The target was the sugar-specific transcriptional regulator TrmB from Halohasta, possibly a single domain of it, and the binder was a 117-residue nanobody.

Target sequence: MSNPPTESASDQYGPADPESVSVPAELSSDGTKLVYLYLRVSGESTLNELNQSLEMKSISLLPILNTLMTKDLVDRDGNSYLPTAA

Starting design: EVQLVESGGGLVQTGGSLRLSCTASGSLGNFLFMGWYRQVPGTQYELVAGISGRGRTKYEDSVKGRFTISRDNAKNTLYLQMNSLKPEDTGMYYCAGLDLSTLTISWGQGTQVTVSS

Computed backbone of the complex, before any changes:
Amino acid sequence: MSNPPTESASDQYGPADPESVSVPAELSSDGTKLVYLYLRVSGESTLNELNQSLEMKSISLLPILNTLMTKDLVDRDGNSYLPTAA
Amino acid sequence: EVQLVESGGGLVQTGGSLRLSCTASGSLGNFLFMGWYRQVPGTQYELVAGISGRGRTKYEDSVKGRFTISRDNAKNTLYLQMNSLKPEDTGMYYCAGLDLSTLTISWGQGTQVTVSS
Repeated sequence: MSNPPTESASDQYGPADPESVSVPAELSSDGTKLVYLYLRVSGESTLNELNQSLEMKSISLLPILNTLMTKDLVDRDGNSYLPTAA
Repeated sequence: EVQLVESGGGLVQTGGSLRLSCTASGSLGNFLFMGWYRQVPGTQYELVAGISGRGRTKYEDSVKGRFTISRDNAKNTLYLQMNSLKPEDTGMYYCAGLDLSTLTISWGQGTQVTVSS
């Protein structure tokens, strides 16, 4: 359907259309996929929001978030995490 | 696979109101997050309003105070009440949700909202 002009790089967050939202193949665990997808649908989220919404404790979330940041899939902005643009 | 069907769009004058509905083919309880997303010409989708499985809501700044997201679990329906509509609210509105049981995002087909000056 759409190969959009990709001008969405400005401040668009949240899910793209269904054809463009996918879990990168290098994400192997269900927990890592879940955290990534949650950020894609909710946009930026704090650790507390992730704790409450996903019912996951920080000791489980922080390694997952670190993995996602190391893979350039998630960025940190202050106290919030958000999917990397594009 | 859960299907989402939007309804309630239409043509309305500036200052008017619309209520969008999104009916799921299964339980809303499987969704960790559901939201309304809109696509305006020349942009990607943006989250207009969202609600988590635990009931926490989020709103885009431009709609705060004018739009209200809610859900009725007995009817498996997510709602977006849109008041004080402006021409810049014109767009295709999609319902979507993150389904925990499948780890996928389900999208509806969209409903058009057009606000005339």

Residues are numbered sequentially along each chain, not by an antibody scheme. Structures and outcomes alike were computed rather than measured, each effect by comparing predicted interfaces.

The starting design covered a largely hydrophobic helical face formed by target Leu34, Leu37, Tyr38 and Val41. It did so with Leu32 and Phe33 of CDR1 and Leu98, Leu100, Leu103 and Ile105 of CDR3. In CDR2, Arg54 formed a salt bridge with target Glu55, and Arg56 and Lys58 with target Glu49. Framework residues lay against the target's N-terminal stretch. Each step was compared with the parent, the best design up to that point.

## Step 1: CDR2 and CDR3

Arg54→Lys/Leu100→Trp/Leu103→Pro/Ile105→Leu underperformed in silico and was dropped. Lys54 kept the salt bridge to target Glu55, but Trp100 only grazed target Leu34, which Leu100 had covered. Pro103 traded target Asp30 for Lys33 and Leu37, while Leu105 lost target Leu37. Looser hydrophobic packing may have been the cost.

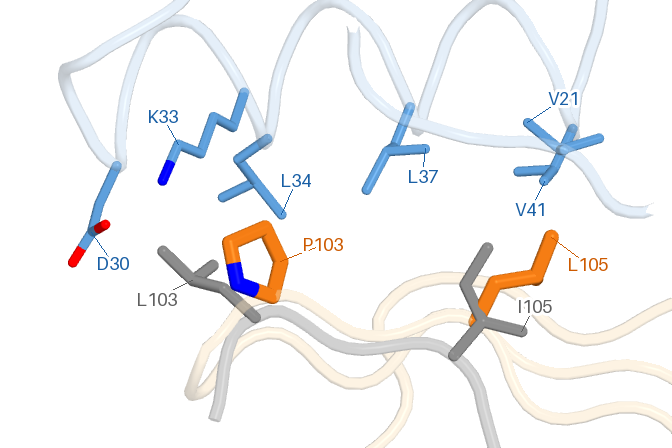
Leu103→Pro/Ile105→Leu near target Asp30, Lys33, Leu34 and Leu37, with old side chains gray, new ones orange and target residues blue. Dashes in these pictures mark polar contacts in a single prediction; a bond that most other predictions lack is treated as absent in the text.

## Step 2: CDR2

Arg56→Asn/Lys58→Leu was predicted to bind much more weakly and was discarded. The variant could not be placed reliably on the target. Both salt bridges to target Glu49 were removed, and leucine cannot replace the hydrogen bonds from Lys58 to the backbone of target Ser42 and Glu44. This acidic patch probably needs a cationic partner.

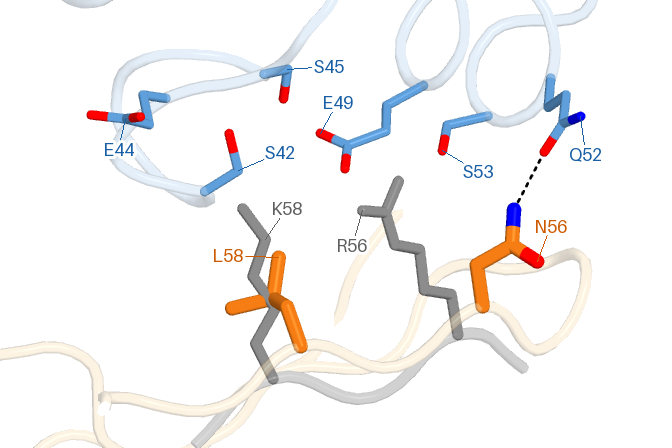
Lys58→Leu/Arg56→Asn beside target Ser42, Glu44 and Glu49.

## Step 3: CDR1 and CDR2

Phe33→Pro/Arg54→Val underperformed the parent by a wide margin in silico and was not kept. No dependable binding mode emerged. Phe33 had rested against target Tyr38, Val41 and Ser42, a surface that proline is probably too small to span. Valine also gave up the salt bridge to target Glu55.

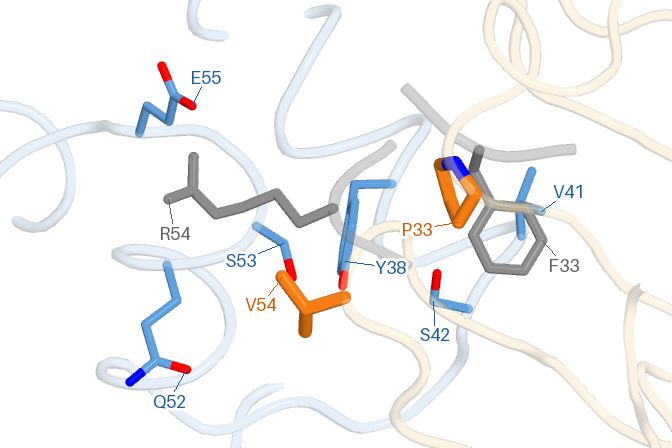
Phe33→Pro/Arg54→Val with target Tyr38, Val41 and Glu55.

## Step 4: CDR1 and CDR3

Leu32→Asn/Phe33→Tyr/Leu100→Ala was set aside, with weaker predicted binding. Its position on the target was uncertain. Both leucines had contacted target Leu34, so a polar amide and a methyl group may have left it poorly covered. Tyr33 also added a hydroxyl near target Tyr38 and Val41.

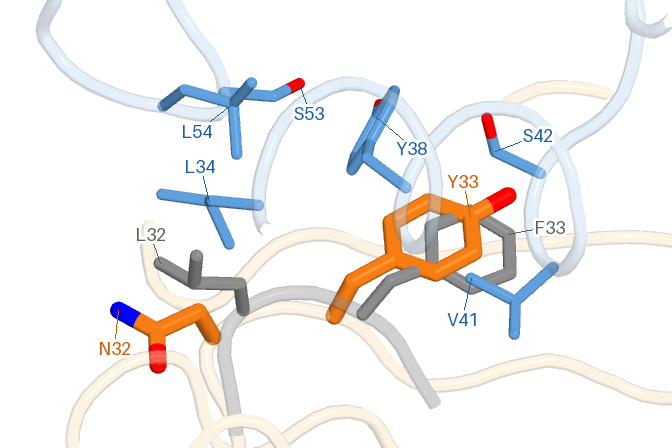
Phe33→Tyr/Leu32→Asn near target Leu34, Tyr38 and Val41.

## Step 5: CDR1 and CDR3

Leu32→Val/Phe33→Trp/Leu98→Tyr/Leu103→Gln badly underperformed in silico and was rejected. The model found no convincing placement. Phe33 and Leu98 had shared target Tyr38 and Val41, and enlarging both could have crowded that surface. Gln103 meanwhile put a polar group where leucine had met target Leu34.

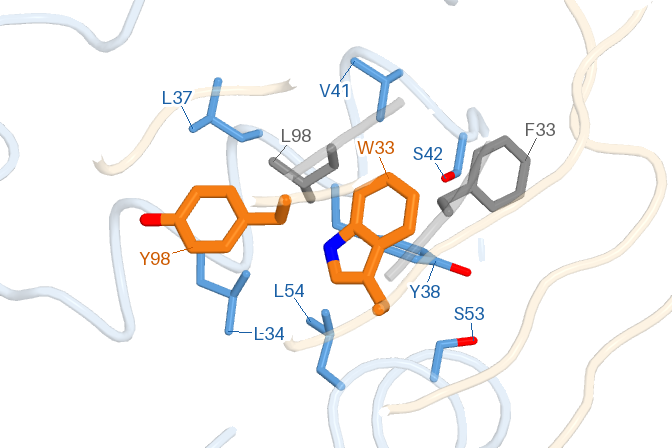
Leu98→Tyr/Phe33→Trp around target Leu37, Tyr38 and Val41.

## Step 6: CDR1 and CDR2

Leu32→Phe/Arg54→Trp was predicted to bind more weakly, so the parent stayed. Bulky rings replaced the leucine on target Leu34 and the arginine on target Gln52 and Glu55. They may have fitted poorly, but the modelled complex was too uncertain to show it.

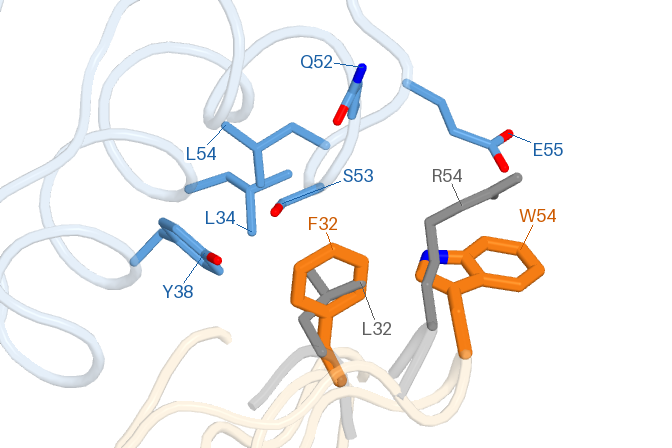
Leu32→Phe/Arg54→Trp near target Leu34, Gln52 and Glu55.

## Step 7: all three CDRs

Leu32→Asn/Arg56→Lys/Leu98→Tyr/Leu103→His gave far weaker predicted binding and was dropped. No trustworthy arrangement was obtained. Lys56 preserved the charge that had faced target Glu49, but three leucines on the target's hydrophobic helix became more polar residues, which seems the likelier cause.

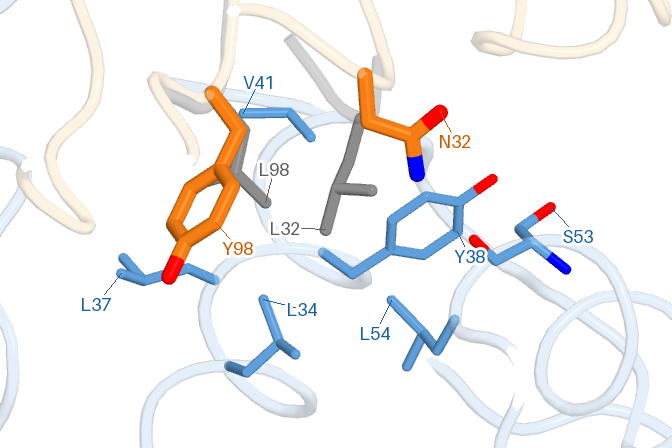
Leu98→Tyr/Leu32→Asn laid onto the parent's pose, with target Leu34, Leu37, Tyr38 and Val41.

## Step 8: CDR2 and CDR3

Ser52→Asn/Arg56→Lys/Leu98→Asp underperformed heavily in silico and was discarded. The binding mode was unresolved. Ser52 had made only marginal contact, whereas Leu98 had sat among target Leu37, Tyr38 and Val41. Burying a carboxylate there would be expected to cost a great deal, although the mutation was not tested alone.

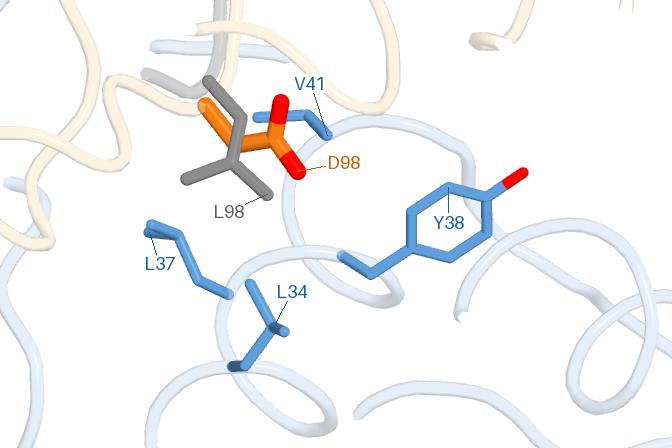
Leu98→Asp facing target Leu37, Tyr38 and Val41.

## Step 9: CDR1 and CDR3

With Leu32→Tyr/Leu98→Phe/Leu103→Gly/Ile105→Leu, predicted binding was much weaker, and the parent was retained. The variant had no well-defined position. Gly103 removed the side chain that had met target Asp30 and Leu34. Phe98 was nonpolar, so if it contributed to the loss, shape probably matters there as well as hydrophobicity.

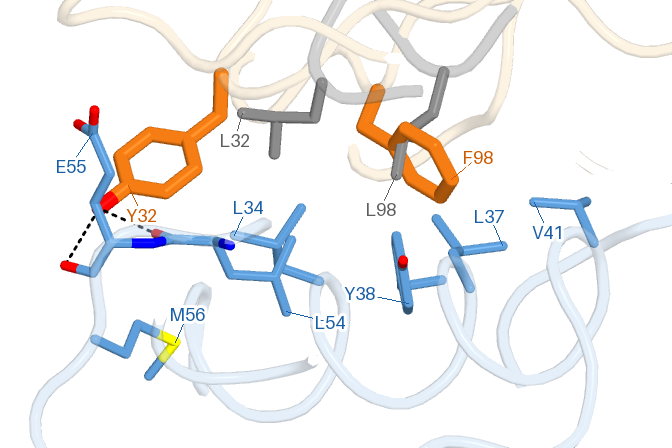
Leu98→Phe/Leu32→Tyr near target Leu34, Leu37, Tyr38 and Val41.

## Step 10: CDR2 and CDR3

Lys58→Asn/Leu103→Tyr underperformed in silico and was not carried forward. Tyr103 gained a hydrogen bond to target Asp30 and contact with target Lys33. The short, neutral Asn58, however, lost the salt bridge to target Glu49 and both hydrogen bonds to the target backbone. The binder shifted, and Phe33 left target Val41 and Ser42. These losses apparently outweighed the gains.

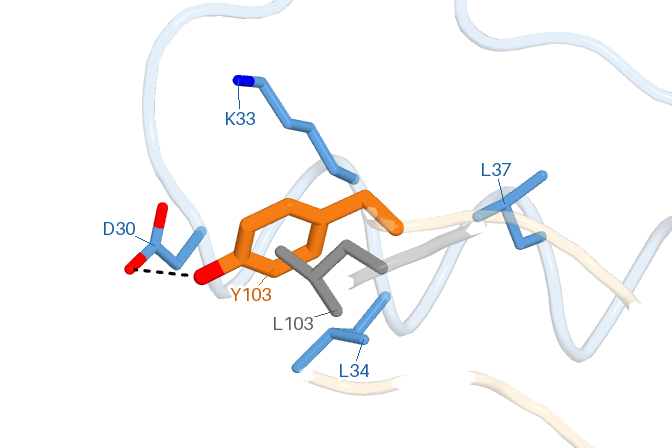
Leu103→Tyr with target Asp30, Lys33 and Leu34.

## Step 11: CDR2 and CDR3

Arg56→Lys/Leu103→Phe was predicted to bind more weakly and was rejected. Despite its charge, Lys56 did not keep the salt bridge to target Glu49. Phe103 met target Asp30 and Lys33 but left target Leu34, as did binder Leu100. The ring may have held CDR3 away from that leucine.

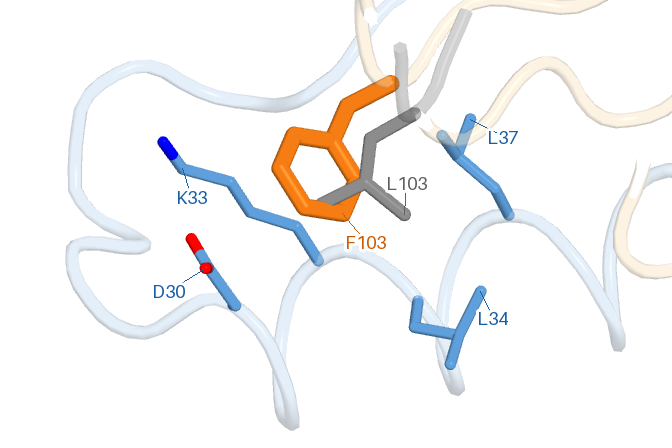
Leu103→Phe beside target Asp30, Lys33 and Leu34.

## Step 12: CDR1 and CDR3

Leu32→Ile/Leu98→Val/Leu100→Met also underperformed in silico, leaving the parent in place. In a shifted complex, Ile32 moved from target Leu34 to Ser53 and Leu54, and Met100 scarcely reached target Leu34. The shorter Val98 kept target Leu37 and Val41 but lost Tyr38. Thinner coverage of the helix is a plausible explanation.

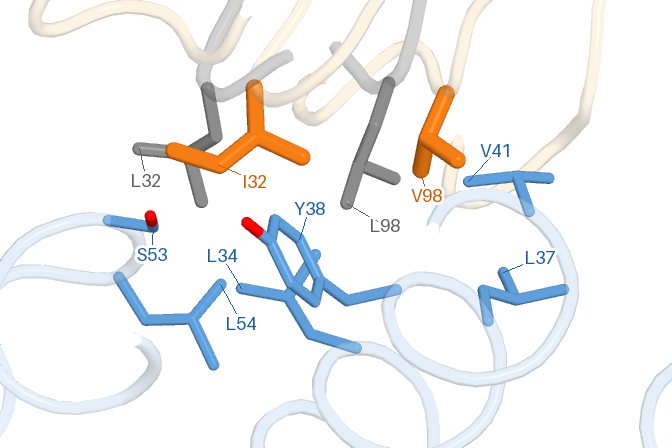
Leu98→Val/Leu32→Ile with target Leu34, Leu37, Tyr38 and Leu54.

## Step 13: all three CDRs

Phe33→Leu/Ser52→Ala/Leu103→Met was dropped after a large fall in predicted binding. Although the mutations were chemically mild, the binder could not be positioned with confidence. Losing the Phe33 ring against target Tyr38 may have mattered, but the flexible Met103 at target Leu34 and the loss of the Ser52 hydroxyl cannot be excluded.

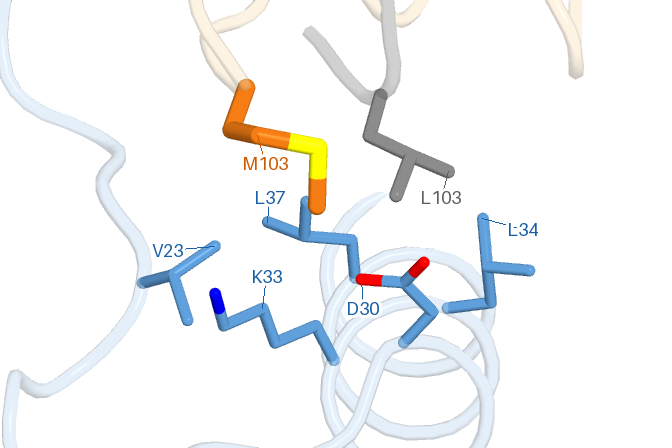
Leu103→Met near target Asp30, Lys33 and Leu34.

## Step 14: CDR2

Arg56→Tyr/Lys58→Arg outperformed the parent in silico and replaced it. Tyr56 gave up the salt bridge to target Glu49 and lay against target Gln52 and Ser53. Arg58 kept its own bridge to Glu49 and the bond to the backbone of target Glu44, and exchanged the bond to target Ser42 for bonds to target Tyr38 and Ser45. A guanidinium group can donate hydrogen bonds in several directions, which probably suits this polar site. The binder shifted, bringing Leu32 onto target Leu54 and drawing Leu98 off target Tyr38 and Val41.

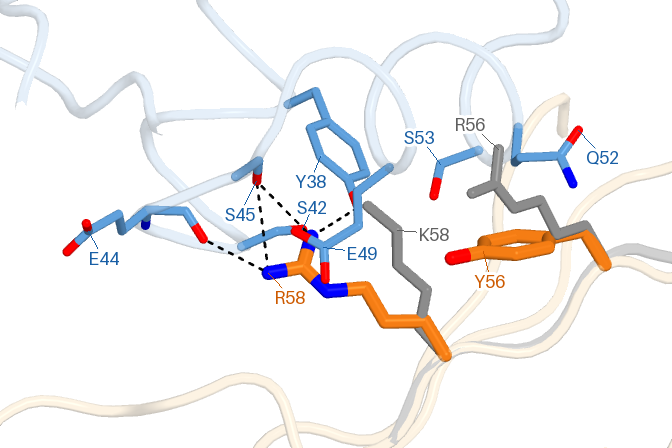
Lys58→Arg/Arg56→Tyr, with the old binder laid onto the new pose, among target Tyr38, Glu44, Ser45, Glu49, Gln52 and Ser53.

## Step 15: CDR1 and CDR3

Leu32→Pro/Leu103→Ile/Ile105→Val left predicted binding essentially unchanged and was not adopted. Ile103 kept target Asp30, Lys33 and Leu34, and Val105 kept target Leu37 and Val41. Pro32 lost target Leu54, while a shift returned Leu98 to target Tyr38. Both CDR3 sites thus appeared to tolerate branched aliphatic alternatives.

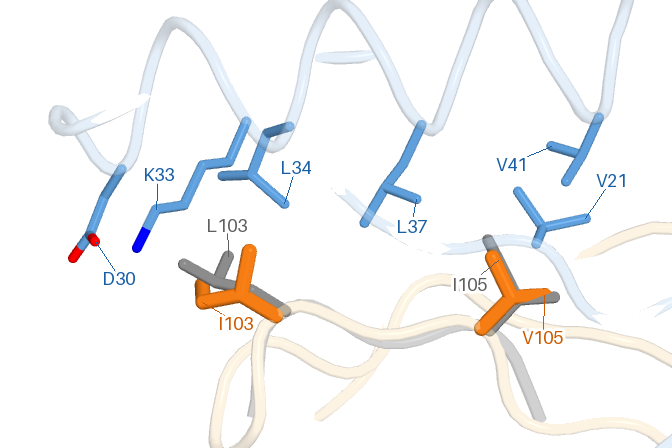
Leu103→Ile/Ile105→Val along target Asp30, Lys33, Leu34, Leu37 and Val41.

## Step 16: all three CDRs

Gly29→Leu/Gly53→Leu/Leu103→Ile was predicted to bind more tightly and became the parent. The contacts did not explain the gain. Position 29 still made no lasting contact, Leu53 kept the glycine's backbone hydrogen bond to target Glu55, and Ile103 met the same residues as leucine. Replacing two glycines may have stiffened the loops.

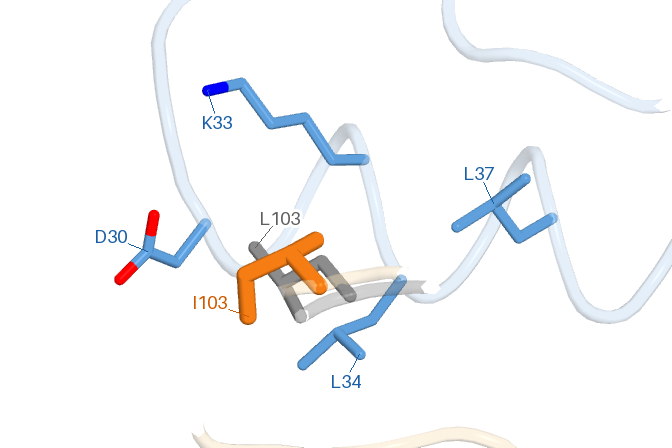
Leu103→Ile against target Asp30, Lys33 and Leu34.

## Step 17: CDR1 and CDR3

Phe33→Tyr/Leu100→Asp/Ile103→Leu underperformed sharply in silico and was discarded. All three positions kept their partners, and only the contact of Tyr56 with target Ser53 was lost, which hardly accounts for so large an effect. A carboxylate against target Leu34, or a buried hydroxyl near target Tyr38, could have carried a desolvation cost.

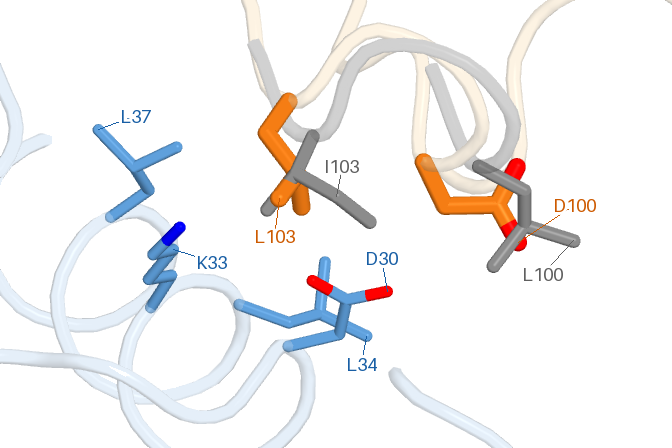
Ile103→Leu/Leu100→Asp near target Asp30, Lys33 and Leu34.

## Step 18: all three CDRs

Leu32→Pro/Arg54→Gly/Tyr56→Phe/Leu100→Ser performed about as well as the parent in silico and was not kept. Gly54 lost the salt bridge to target Glu55 but retained the backbone hydrogen bond. Phe56 added target Glu49 to its contacts, and Ser100 still reached target Leu34. Pro32 lost target Leu34 and Leu54, while Leu98 gained target Tyr38. Gains and losses may have cancelled.

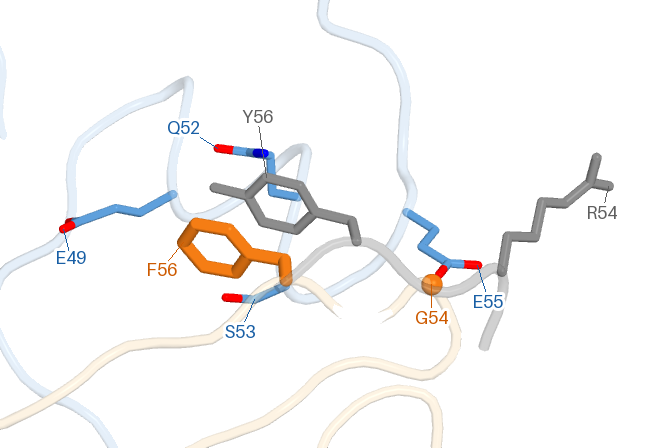
Tyr56→Phe/Arg54→Gly with target Glu49, Gln52, Ser53 and Glu55.

## Step 19: CDR2 and CDR3

Arg54→Gly/Asp99→Ser/Leu100→Ser/Ile105→Val was predicted to bind more tightly and was carried forward. Gly54 again held target Glu55 through its backbone, Ser100 stayed on target Leu34, and Val105 on target Leu37 and Val41. Ser99 brushed target Leu34, where Asp99 had made no stable contact. Leu98 regained target Tyr38, and Arg58 added packing against target Glu49. Smaller side chains and the removal of a negative charge may have allowed closer seating, though no single mutation could be credited.

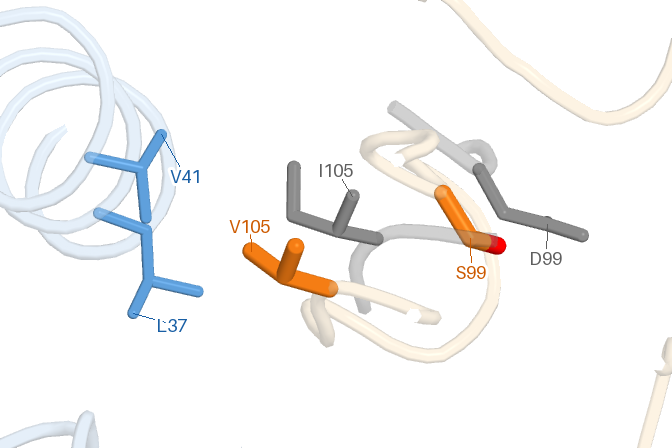
Ile105→Val/Asp99→Ser with target Leu37 and Val41.

## The final design

The best design came from step 19 and combined the mutations of steps 14, 16 and 19. It far outperformed the starting design in silico, although its predicted interface was only moderately confident.

Final sequence: EVQLVESGGGLVQTGGSLRLSCTASGSLLNFLFMGWYRQVPGTQYELVAGISLGGYTRYEDSVKGRFTISRDNAKNTLYLQMNSLKPEDTGMYYCAGLSSSTITVSWGQGTQVTVSS

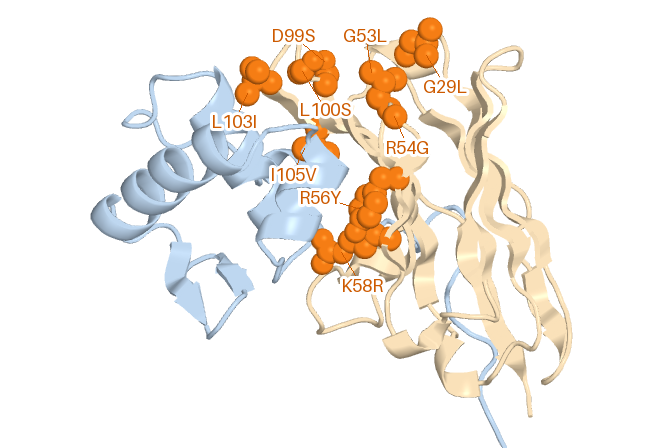
The final complex, with the target pale blue, the binder pale orange and side chains that differ from the start as orange spheres.

## What the target wants from a binder

Because mutations were always made in groups, preferences at single positions are inferences. The predictions favored aliphatic cover for the target helix carrying Leu34, Leu37, Tyr38 and Val41: leucine at binder position 98, isoleucine at 103, and valine or isoleucine at 105. They also favored keeping Phe33 against target Tyr38 and Ser53. Every variant that replaced Phe33 or Leu98 underperformed.

At the polar patch, the predictions favored Arg58, which paired with target Glu49 and bonded to target Tyr38, Ser45 and the Glu44 backbone. Beside it, they favored an aromatic residue at 56 on target Gln52 and Ser53. The backbone at 54 engaged target Glu55 without a charged side chain, and small, neutral serines were accepted at 99 and 100. Framework Tyr37, Tyr45 and Trp107 completed the interface around target Pro15, Pro18, Val41 and Ser42.

The predictions argued against a neutral residue at 58, aromatic rings at 98 or 103, and aspartate at 98 or 100, next to the target's hydrophobic face.